# Editing a minibinder along the strands of YqfC

The target was the sporulation protein YqfC from Lachnospiraceae, possibly a single domain of it: MQNGLEQAKNHIADSAQIPKDVSMGMPILTITGDSELCVENYRRILEYTSERIRIQTRTGYIKIDGNRLTIIYYSNDDMKIIGKIGTIEYQ

The starting design was a 66-residue minibinder: PVRIDIEDAQKLKPEEFKRKLIKDFEENGMTVESFEIKIDDDNVYYQVLAVDKNGNYLPIKIKVRR

The predicted pose of the binder on its target:
């Protein structure tokens, strides 16, 4: 969140990330090293094991393969995955 | 399918990773609209904006330690 002026005027900038006109409900992946993955704008979880997480998005599916994978936080449309992340596939 | 291999992101030189990932996107019918690399003391940051066959944006941010 940038400064108090913009927060006071609008509060639509609850996301300090990619502008909404670019994302428009598209899945956004933020990968940190091999240990963290944040997914924005997912629809639902299709598969969840310690070696594989598959999620449905507006545009298709995302498959995450790895080791000791855990979803440590999720909300209606955002999640954070930790563990040992090996590959991420767009399907 | 387009696949992001995390070992590649960690081990390849940034320009090699960029070329490899763009090639994979294009071979799967996706266009890479932008691909930025930023490097600081601790990390390499990749910011990718791809567009799929239907015109949907696919934003990807990757942060790996140097």
């Amino acid at each position: 969140m940038q400064n108090g002026l913009e927060q006071a005027k609008n509060h639509i900038a609850d996301s300090a990330q990619i502008p909404k006109d670019v994302s428009m409900g598209m899945p956004i992946l933020t990968i940190t090293g091999d240990s963290e993955l944040c997914v924005e704008n997912y629809r639902r979880i299709l598969e969840y094991t310690s070696e594989r997480i598959r999620i449905q998005t507006r545009t298709g599916y995302i498959k995450i393969d790895g080791n000791r994978l855990t979803i440590i936080y999720y909300s209606n449309d955002d999640m954070k995955i930790i563990g040992k992340i090996g590959t991420i596939e767009y399907q | 399918p387009v696949r992001i291999d995390i070992e590649d992101a960690q081990k390849l030189k940034p320009e090699e990773f960029k070329r490899k990932l763009i090639k994979d996107f294009e071979e799967n019918g996706m266009t890479v609209e932008s691909f930025e690399i930023k490097i600081d003391d601790d990390n390499v940051y990749y910011q990718v904006l791809a567009v799929d066959k239907n015109g949907n944006y696919l934003p990807i941010k990757i942060k790996v330690r140097r």

The binder paired with two target strands. Its first strand and the adjoining Ile6 made backbone hydrogen bonds to target Gly86, Ile88 and Tyr90, while its fourth strand did the same with target Leu29, Ile31 and Gly33. Binder Ile4, Ile6 and Ile62 gathered around target Ile31, and binder residues 56 to 59 lay against target Ile18, Val22, Met26, Ile28 and Thr59.

Every structure here, and every gain, loss or absence of change, was a computational estimate rather than a measurement. Each step edited the best design so far, called the template, and only edits that improved on it were carried forward.

## Around target Ile31 and Asp34

Step 1 put tyrosine in place of Ile6 and threonine in place of Glu7, both in the first helix, with tryptophan in place of Leu58 in the fourth strand. This was predicted to be severely damaging. Binder Tyr6 gained hydrogen bonds to the backbone of target Thr32, Gly33 and Glu36 but stopped packing against Gly86. Binder Trp58 reached target Thr59 and Gln91, while Thr7 made no lasting contact. The added contacts did not explain the loss.

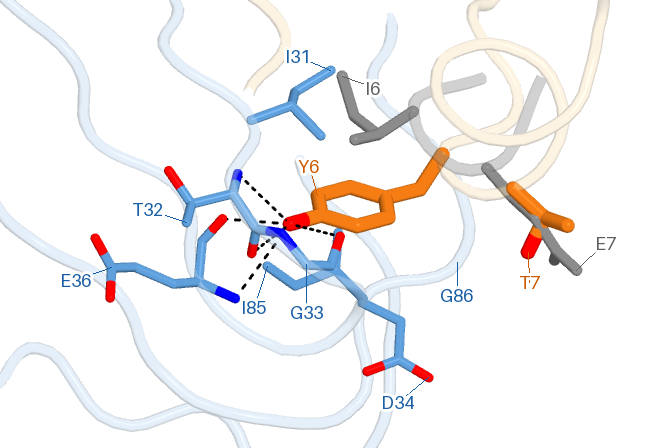
Tyrosine in place of Ile6 and threonine in place of Glu7 near target Ile31, Asp34 and Gly86, with old side chains gray (overlaid on the new pose), new ones orange and target residues blue. Throughout, dashed lines are the polar contacts of just the one model drawn; the description keeps to bonds found in a majority of the models.

Step 2 tried leucine in place of Ile6, proline in place of Gln10 and glutamate in place of Asn56. The modelled interface deteriorated sharply. Leucine kept most of the isoleucine's neighbours, but binder position 10 let go of target Asp34, and position 56 lost target Met26 and Thr59. Proline may also have disturbed the first helix, although no single edit could be blamed.

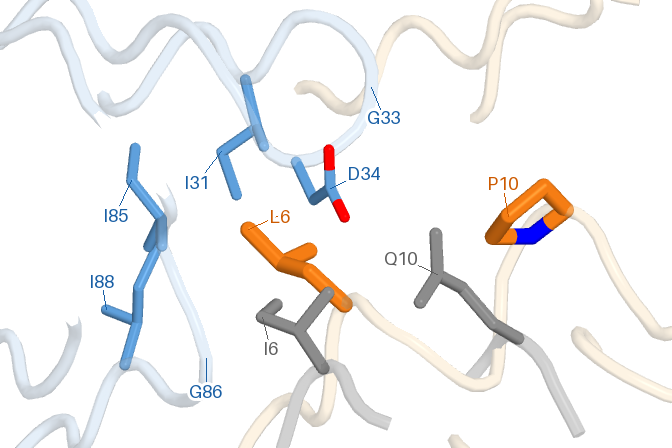
Leucine in place of Ile6 and proline in place of Gln10, with target Ile31, Asp34, Ile85 and Ile88.

In step 3, threonine in place of Ile62, in the fourth strand, was predicted to weaken binding greatly. Both side chains touched target Ile31. Threonine is branched like isoleucine but smaller and polar, so it probably covered that hydrophobic neighbour less well and put a hydroxyl in unsuitable surroundings.

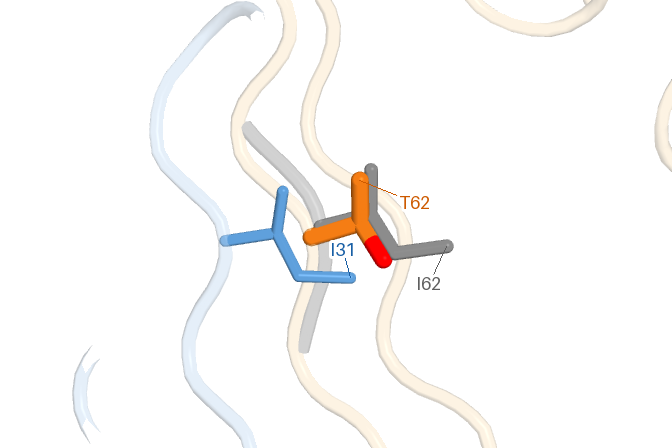
Threonine in place of Ile62, overlaid beside target Ile31.

Step 4 combined tryptophan in place of Ile6 with methionine in place of Lys61 and serine in place of Val64, and was predicted to be strongly deleterious. Binder Trp6 lost target Ile85 and the backbone bond to target Gly86, suggesting that the ring was too large to sit as isoleucine had. In the fourth strand, Met61 traded target Thr30 for Ile12 and Ile28, and Ser64 gave up a marginal contact with target Gly33.

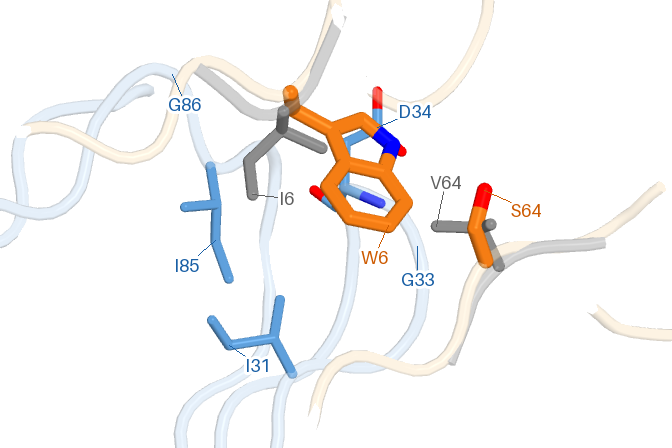
Tryptophan in place of Ile6 and serine in place of Val64, overlaid near target Ile31, Gly33 and Gly86.

Step 5 put methionine in place of Gln10 and, in a loop, phenylalanine in place of Met30. The pair was predicted to be beneficial and entered the template. Binder Met10 lay against target Asp34 as glutamine had, and neither residue at binder position 30 touched the target consistently. Better hydrophobic packing within the binder was possible, but the contacts neither explained the gain nor separated the edits.

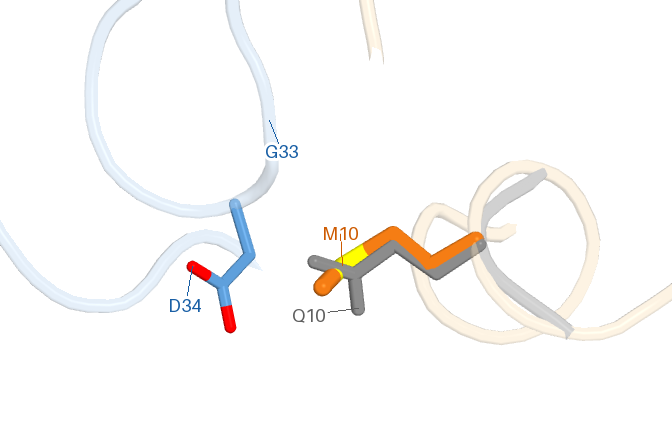
Methionine in place of Gln10, overlaid beside target Gly33 and Asp34.

## The flanks of the paired strands

Step 6, serine in place of Asn56 in the fourth strand, was predicted to weaken binding. Asparagine had touched both Met26 and Thr59 in the target's loops. Serine kept only Thr59, presumably because it was too short to span the two.

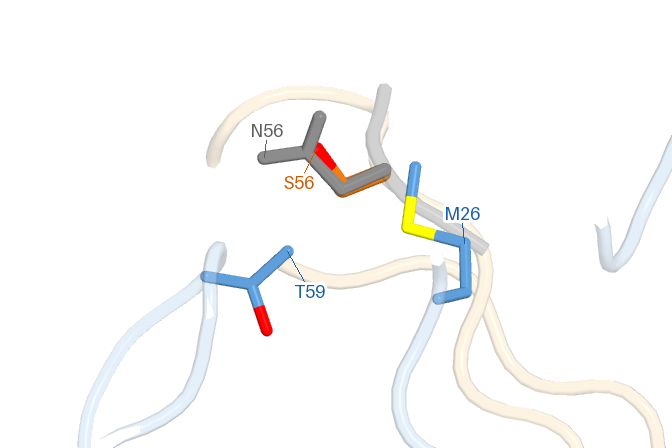
Serine in place of Asn56, with target Met26 and Thr59.

Lysine in place of Arg3, in the first strand, followed in step 7 and was predicted to be neutral, so the template stood. Lysine stayed against target Thr87 but lost the salt bridge to target Glu89, which binder Pro1 now touched. Either that bridge contributed little or the new contact offset its loss.

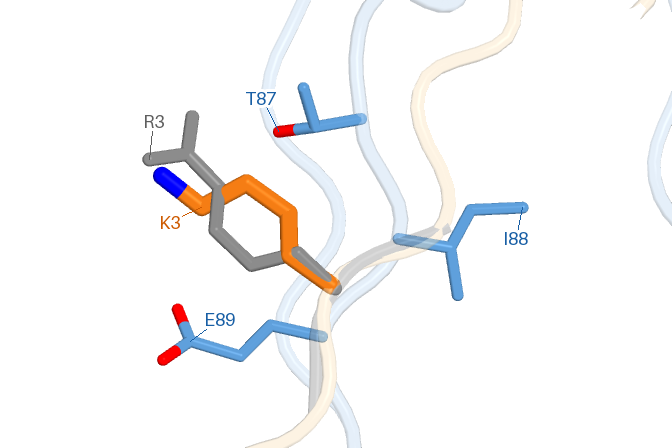
Lysine in place of Arg3 alongside target Thr87, Ile88 and Glu89.

Step 8 put aspartate in place of binder Glu36, in the second strand, and arginine in place of Lys63, in the fourth. The modelled interface deteriorated. The shorter acid no longer reached target Ala16, whereas arginine kept the backbone bonds to target Ile31 and Gly33 and lay against Thr32. Losing the alanine contact may have mattered, but neither edit was tested alone.

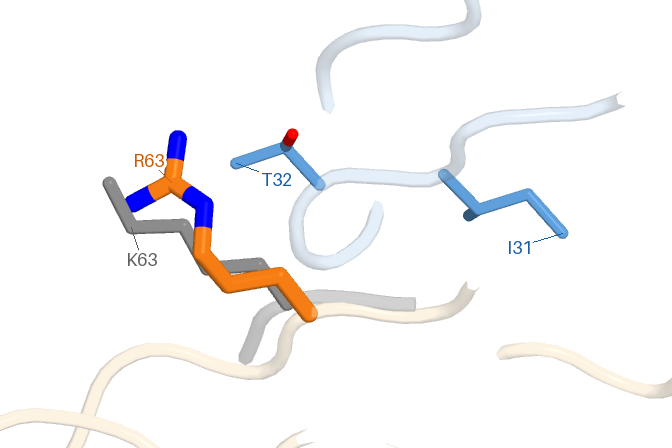
Arginine in place of Lys63 beside target Ile31 and Thr32.

In step 9, asparagine in place of Val2, in the first strand, was predicted to be advantageous and was carried forward. Its backbone bond to target Tyr90 was unchanged. The gains lay elsewhere, with binder Phe25 meeting target Tyr90 and binder Leu58 meeting target Pro27, so the benefit may have come from a small resettling of the interface.

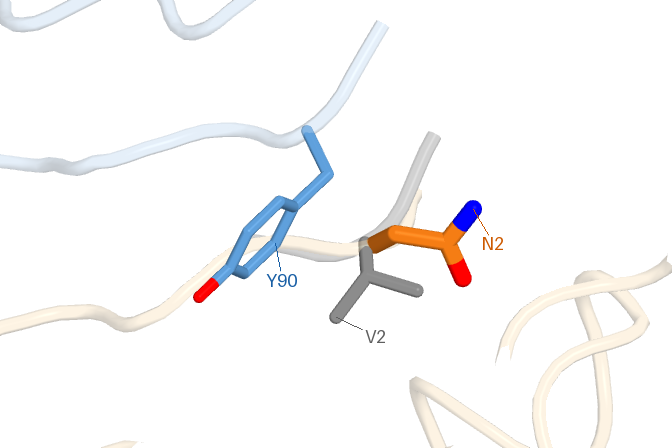
Asparagine in place of Val2 next to target Tyr90.

## The edge from target Gly86 to Tyr90

Step 10 brought methionine in place of Arg3, leucine in place of Ile4 and arginine in place of Lys63. Together they were predicted to be highly damaging. The salt bridge to target Glu89 disappeared, though that loss had been tolerated in step 7, and binder Leu4 still touched target Ile31. Binder Arg63 now bonded to the backbone of target Leu29 and Ile31 instead of Ile31 and Gly33, suggesting that the strand pairing had slipped.

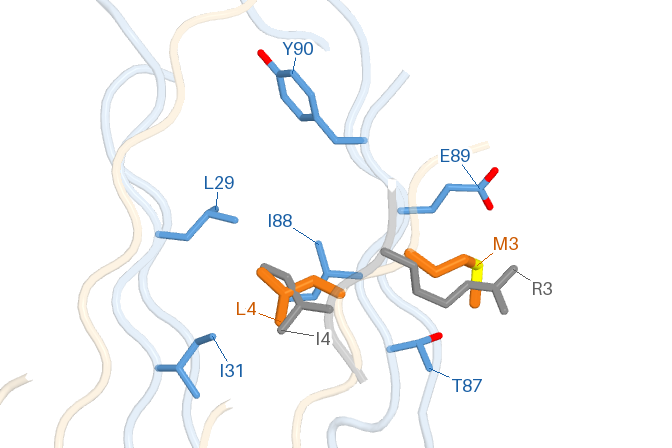
Leucine in place of Ile4 and methionine in place of Arg3, with target Ile31, Thr87, Ile88 and Glu89.

Step 11 paired tyrosine in place of Ile6 with methionine in place of Asn56 and was predicted to be deleterious. Tyrosine made the same hydrogen bonds as in step 1, but the binder shifted and its Ile4 left target Ile31. Binder Met56 held neither of asparagine's contacts. Both designs containing Tyr6 had thus lost ground despite the extra bonds, each with other edits present.

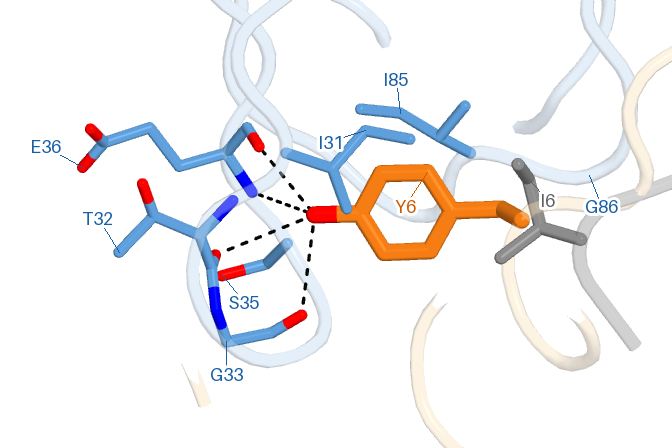
Tyrosine in place of Ile6 among target Ile31, Thr32, Gly33 and Glu36.

With tyrosine in place of Asn2 in step 12, the modelled interface deteriorated markedly. The backbone bond survived and the new ring rested on target Tyr90, but binder Phe25 lost its contact there. Binder Arg3 and Ile4 also came away from target Thr87 and Ile31, respectively. The bulky ring seemed to gain its contact at the expense of the surrounding packing.

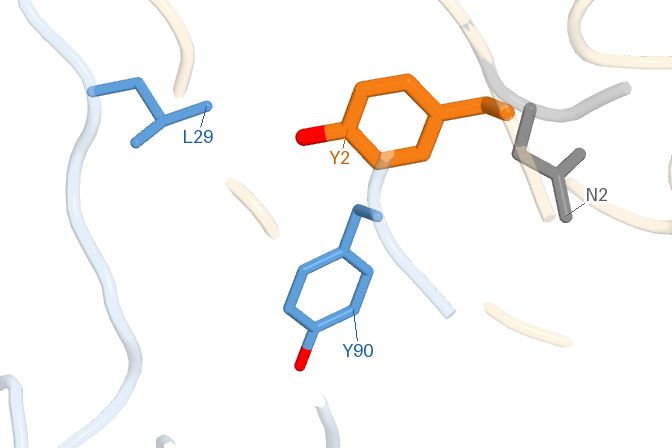
Tyrosine in place of Asn2 near target Leu29 and Tyr90.

## The stretch from target Met26 to Ile31

Step 13 put leucine in place of Pro59 in the fourth strand. It was predicted to be tolerated, without a gain, and was not kept. Unlike proline, leucine has a backbone NH, and a new hydrogen bond formed to target Pro27, while the side chain exchanged target Ser23 for Met26. Losses elsewhere, including binder Ile6 against target Ile31, may have cancelled the benefit.

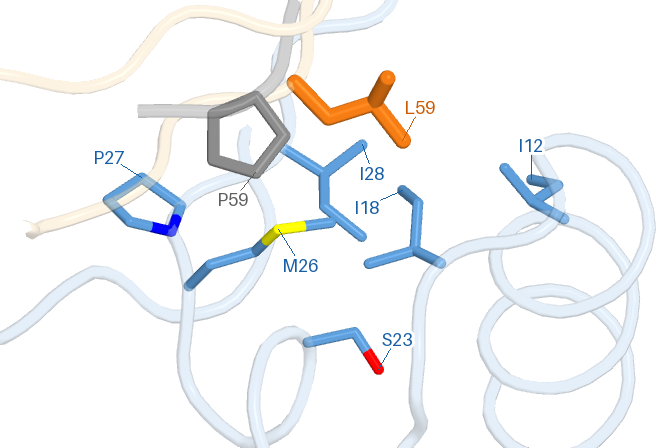
Leucine in place of Pro59, with target Ile18, Ser23, Met26, Pro27 and Ile28.

Step 14 tried tyrosine in place of Phe25 in the second helix, histidine in place of Gln47 in the third strand and valine in place of Lys61. The set was predicted to be neutral, leaving the template unchanged. Binder Tyr25 lost target Tyr90, and His47 only grazed target Ile18. The binder moved, with Val61 bonding to the backbone of target Pro27 and Leu29 instead of Leu29 and Ile31. A change in strand pairing was therefore not always costly.

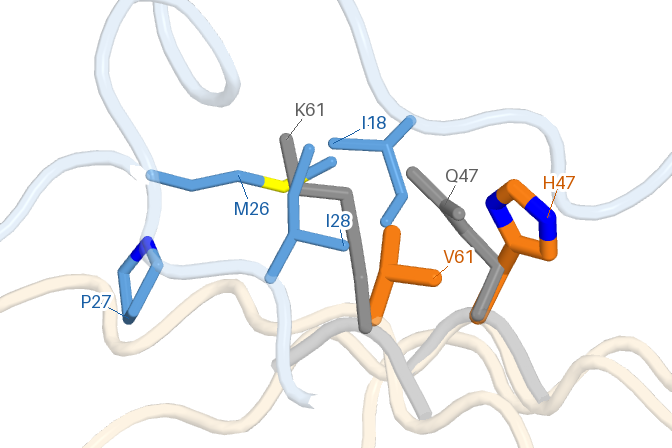
Valine in place of Lys61 and histidine in place of Gln47, overlaid near target Ile18, Met26, Pro27 and Ile28.

Phenylalanine in place of Ile4, leucine in place of Ile6 and proline in place of Tyr57 made up step 15, which was predicted to weaken binding substantially. Binder Phe4 lay against target Ile88 rather than Ile31, Leu6 stopped packing against target Gly86, and Pro57 touched target Met26 where tyrosine had touched Val22. A poorer fit in the hydrophobic cluster and a proline in the fourth strand were both plausible causes.

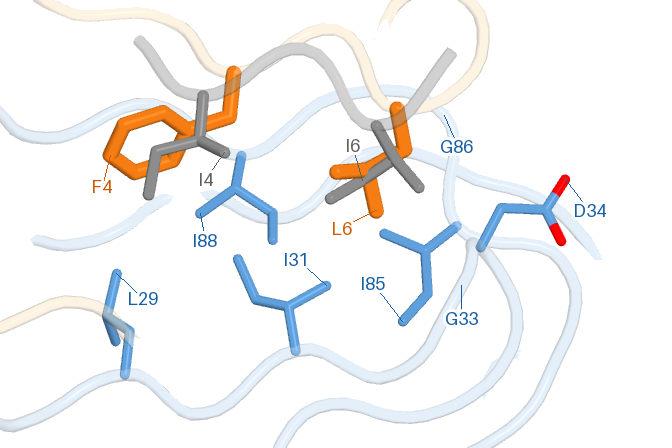
Leucine in place of Ile6 and phenylalanine in place of Ile4, with target Ile31, Ile85, Gly86 and Ile88.

Step 16 put phenylalanine in place of Ile60, valine in place of Lys61 and glycine in place of Ile62. This was predicted to be severely deleterious. The original residues had touched target Tyr90, Thr30 and Ile31, but the edited binder could not be placed reliably, so its contacts were unknown. Glycine was a reasonable suspect, since it removes the side chain and tends to destabilize strands.

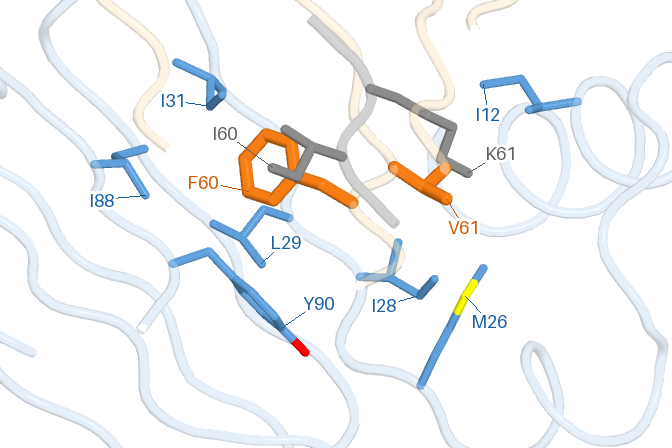
Valine in place of Lys61 and phenylalanine in place of Ile60, drawn with target Ile28, Leu29, Ile31 and Tyr90.

In step 17, the edits were tyrosine in place of Met10, leucine in place of Lys61 and leucine in place of Ile62. The modelled interface deteriorated greatly. Binder Tyr10 left target Asp34 to bond with the backbone of Ile31 and Gly33. The binder shifted, its Leu61 pairing as valine had in step 14 and its Leu62 touching target Leu29 as well as Ile31. Because that pairing had been tolerated before, suspicion fell more on positions 10 and 62.

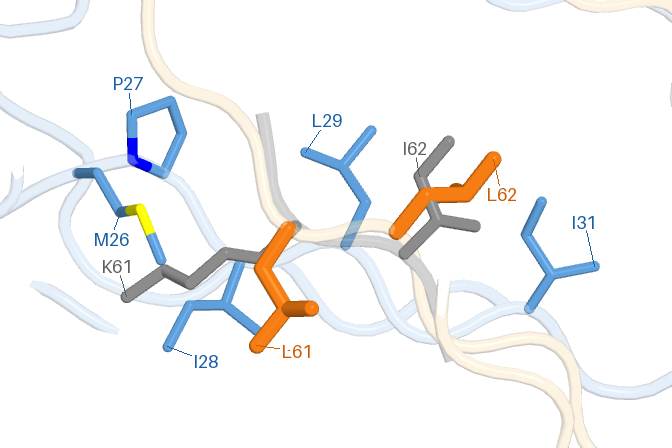
Leucines in place of Lys61 and Ile62, overlaid along target Met26, Pro27, Ile28, Leu29 and Ile31.

Step 18 used methionine in place of Leu49, in the third strand, and tryptophan in place of Ile62. It was predicted to be very damaging. Each kept its target partner, Ile18 and Ile31 respectively, but binder Ile4 lost target Ile31, and contacts with target Gln17 and Met26 were lost or rearranged. The large indole may have crowded the cluster, though its effect was not isolated.

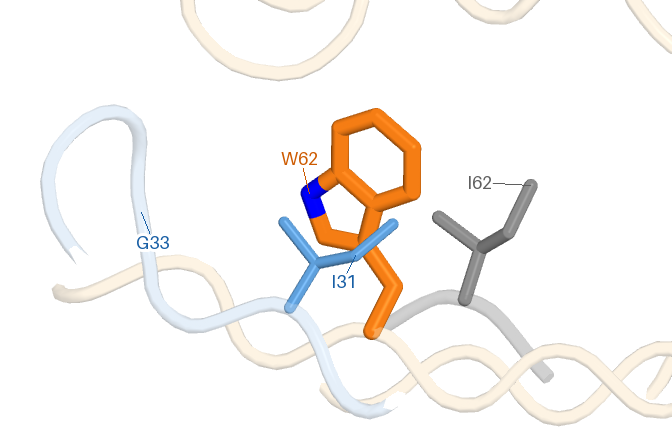
Tryptophan in place of Ile62 beside target Ile31 and Gly33.

Step 19 put isoleucine in place of Asn2, aspartate in place of Gln47 and leucine in place of Pro59. The combination was predicted to strengthen binding and became the template. Binder Ile2 kept the backbone bond to target Tyr90, Asp47 withdrew from target Gln17 and Ile18, and Leu59 again bonded to target Pro27. Binder Pro1 reached target Gln91 and Tyr57 met target Met26, while some packing on target Ile31, Thr87 and Tyr90 was lost. Leu59 alone had been neutral, so the gain apparently needed at least one of its companions.

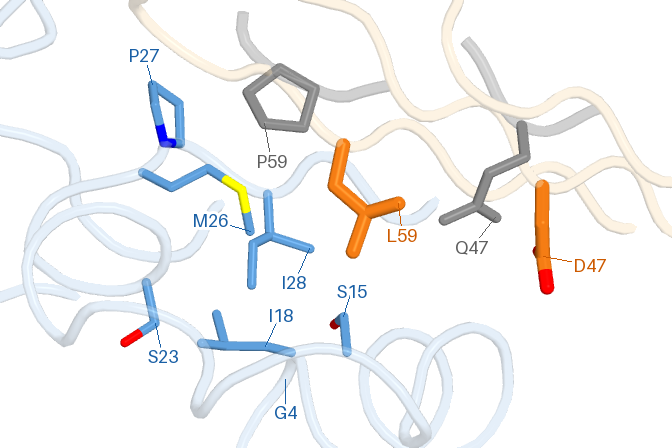
Leucine in place of Pro59 and aspartate in place of Gln47, with target Ile18, Met26, Pro27 and Ile28.

## The interface as a whole

The best design overall was the one from step 19: PIRIDIEDAMKLKPEEFKRKLIKDFEENGFTVESFEIKIDDDNVYYDVLAVDKNGNYLLIKIKVRR

It carried isoleucine in place of Val2, methionine in place of Gln10, phenylalanine in place of Met30, aspartate in place of Gln47 and leucine in place of Pro59. Its modelled interface was greatly improved over the start and was predicted with confidence. In this complex, binder Phe30 and Leu58 both rested on target Tyr90.

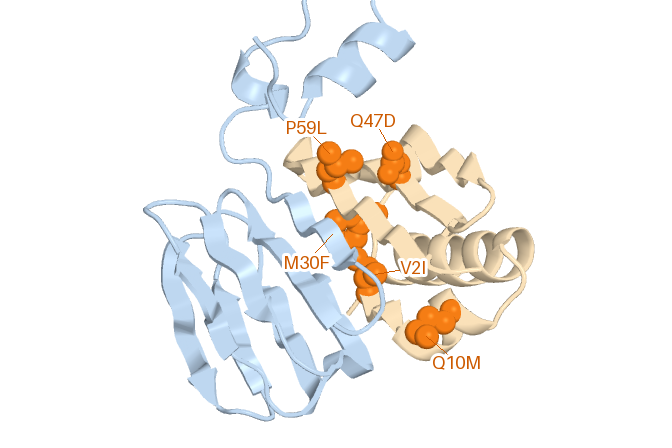
The final complex, with the target pale blue, the binder pale orange and side chains that differ from the start as orange spheres.

The predictions favored a binder that paired with both target strands, using the backbone at positions 2, 4 and 6 for target Tyr90, Ile88 and Gly86, and at positions 59, 61 and 63 for target Pro27, Leu29, Ile31 and Gly33. Around target Ile31 and Ile85 they favored medium-sized, branched hydrophobic side chains, namely isoleucine at binder positions 4, 6 and 62. Every design that altered one of these did worse, even with leucine, although only threonine at 62 was tested alone.

At the margins, the predictions favored binder Met10 and Phe30 as a pair, asparagine at 56, and Ile2, Asp47 and Leu59 as a group, while position 3 accepted arginine or lysine. The clearest things to avoid were a small polar residue at 62, a bulky ring at 2 and a shortened side chain at 56. Aromatic residues at 4, 6 or 62 also looked unfavorable, on the weaker evidence of combined edits, even when they added hydrogen bonds.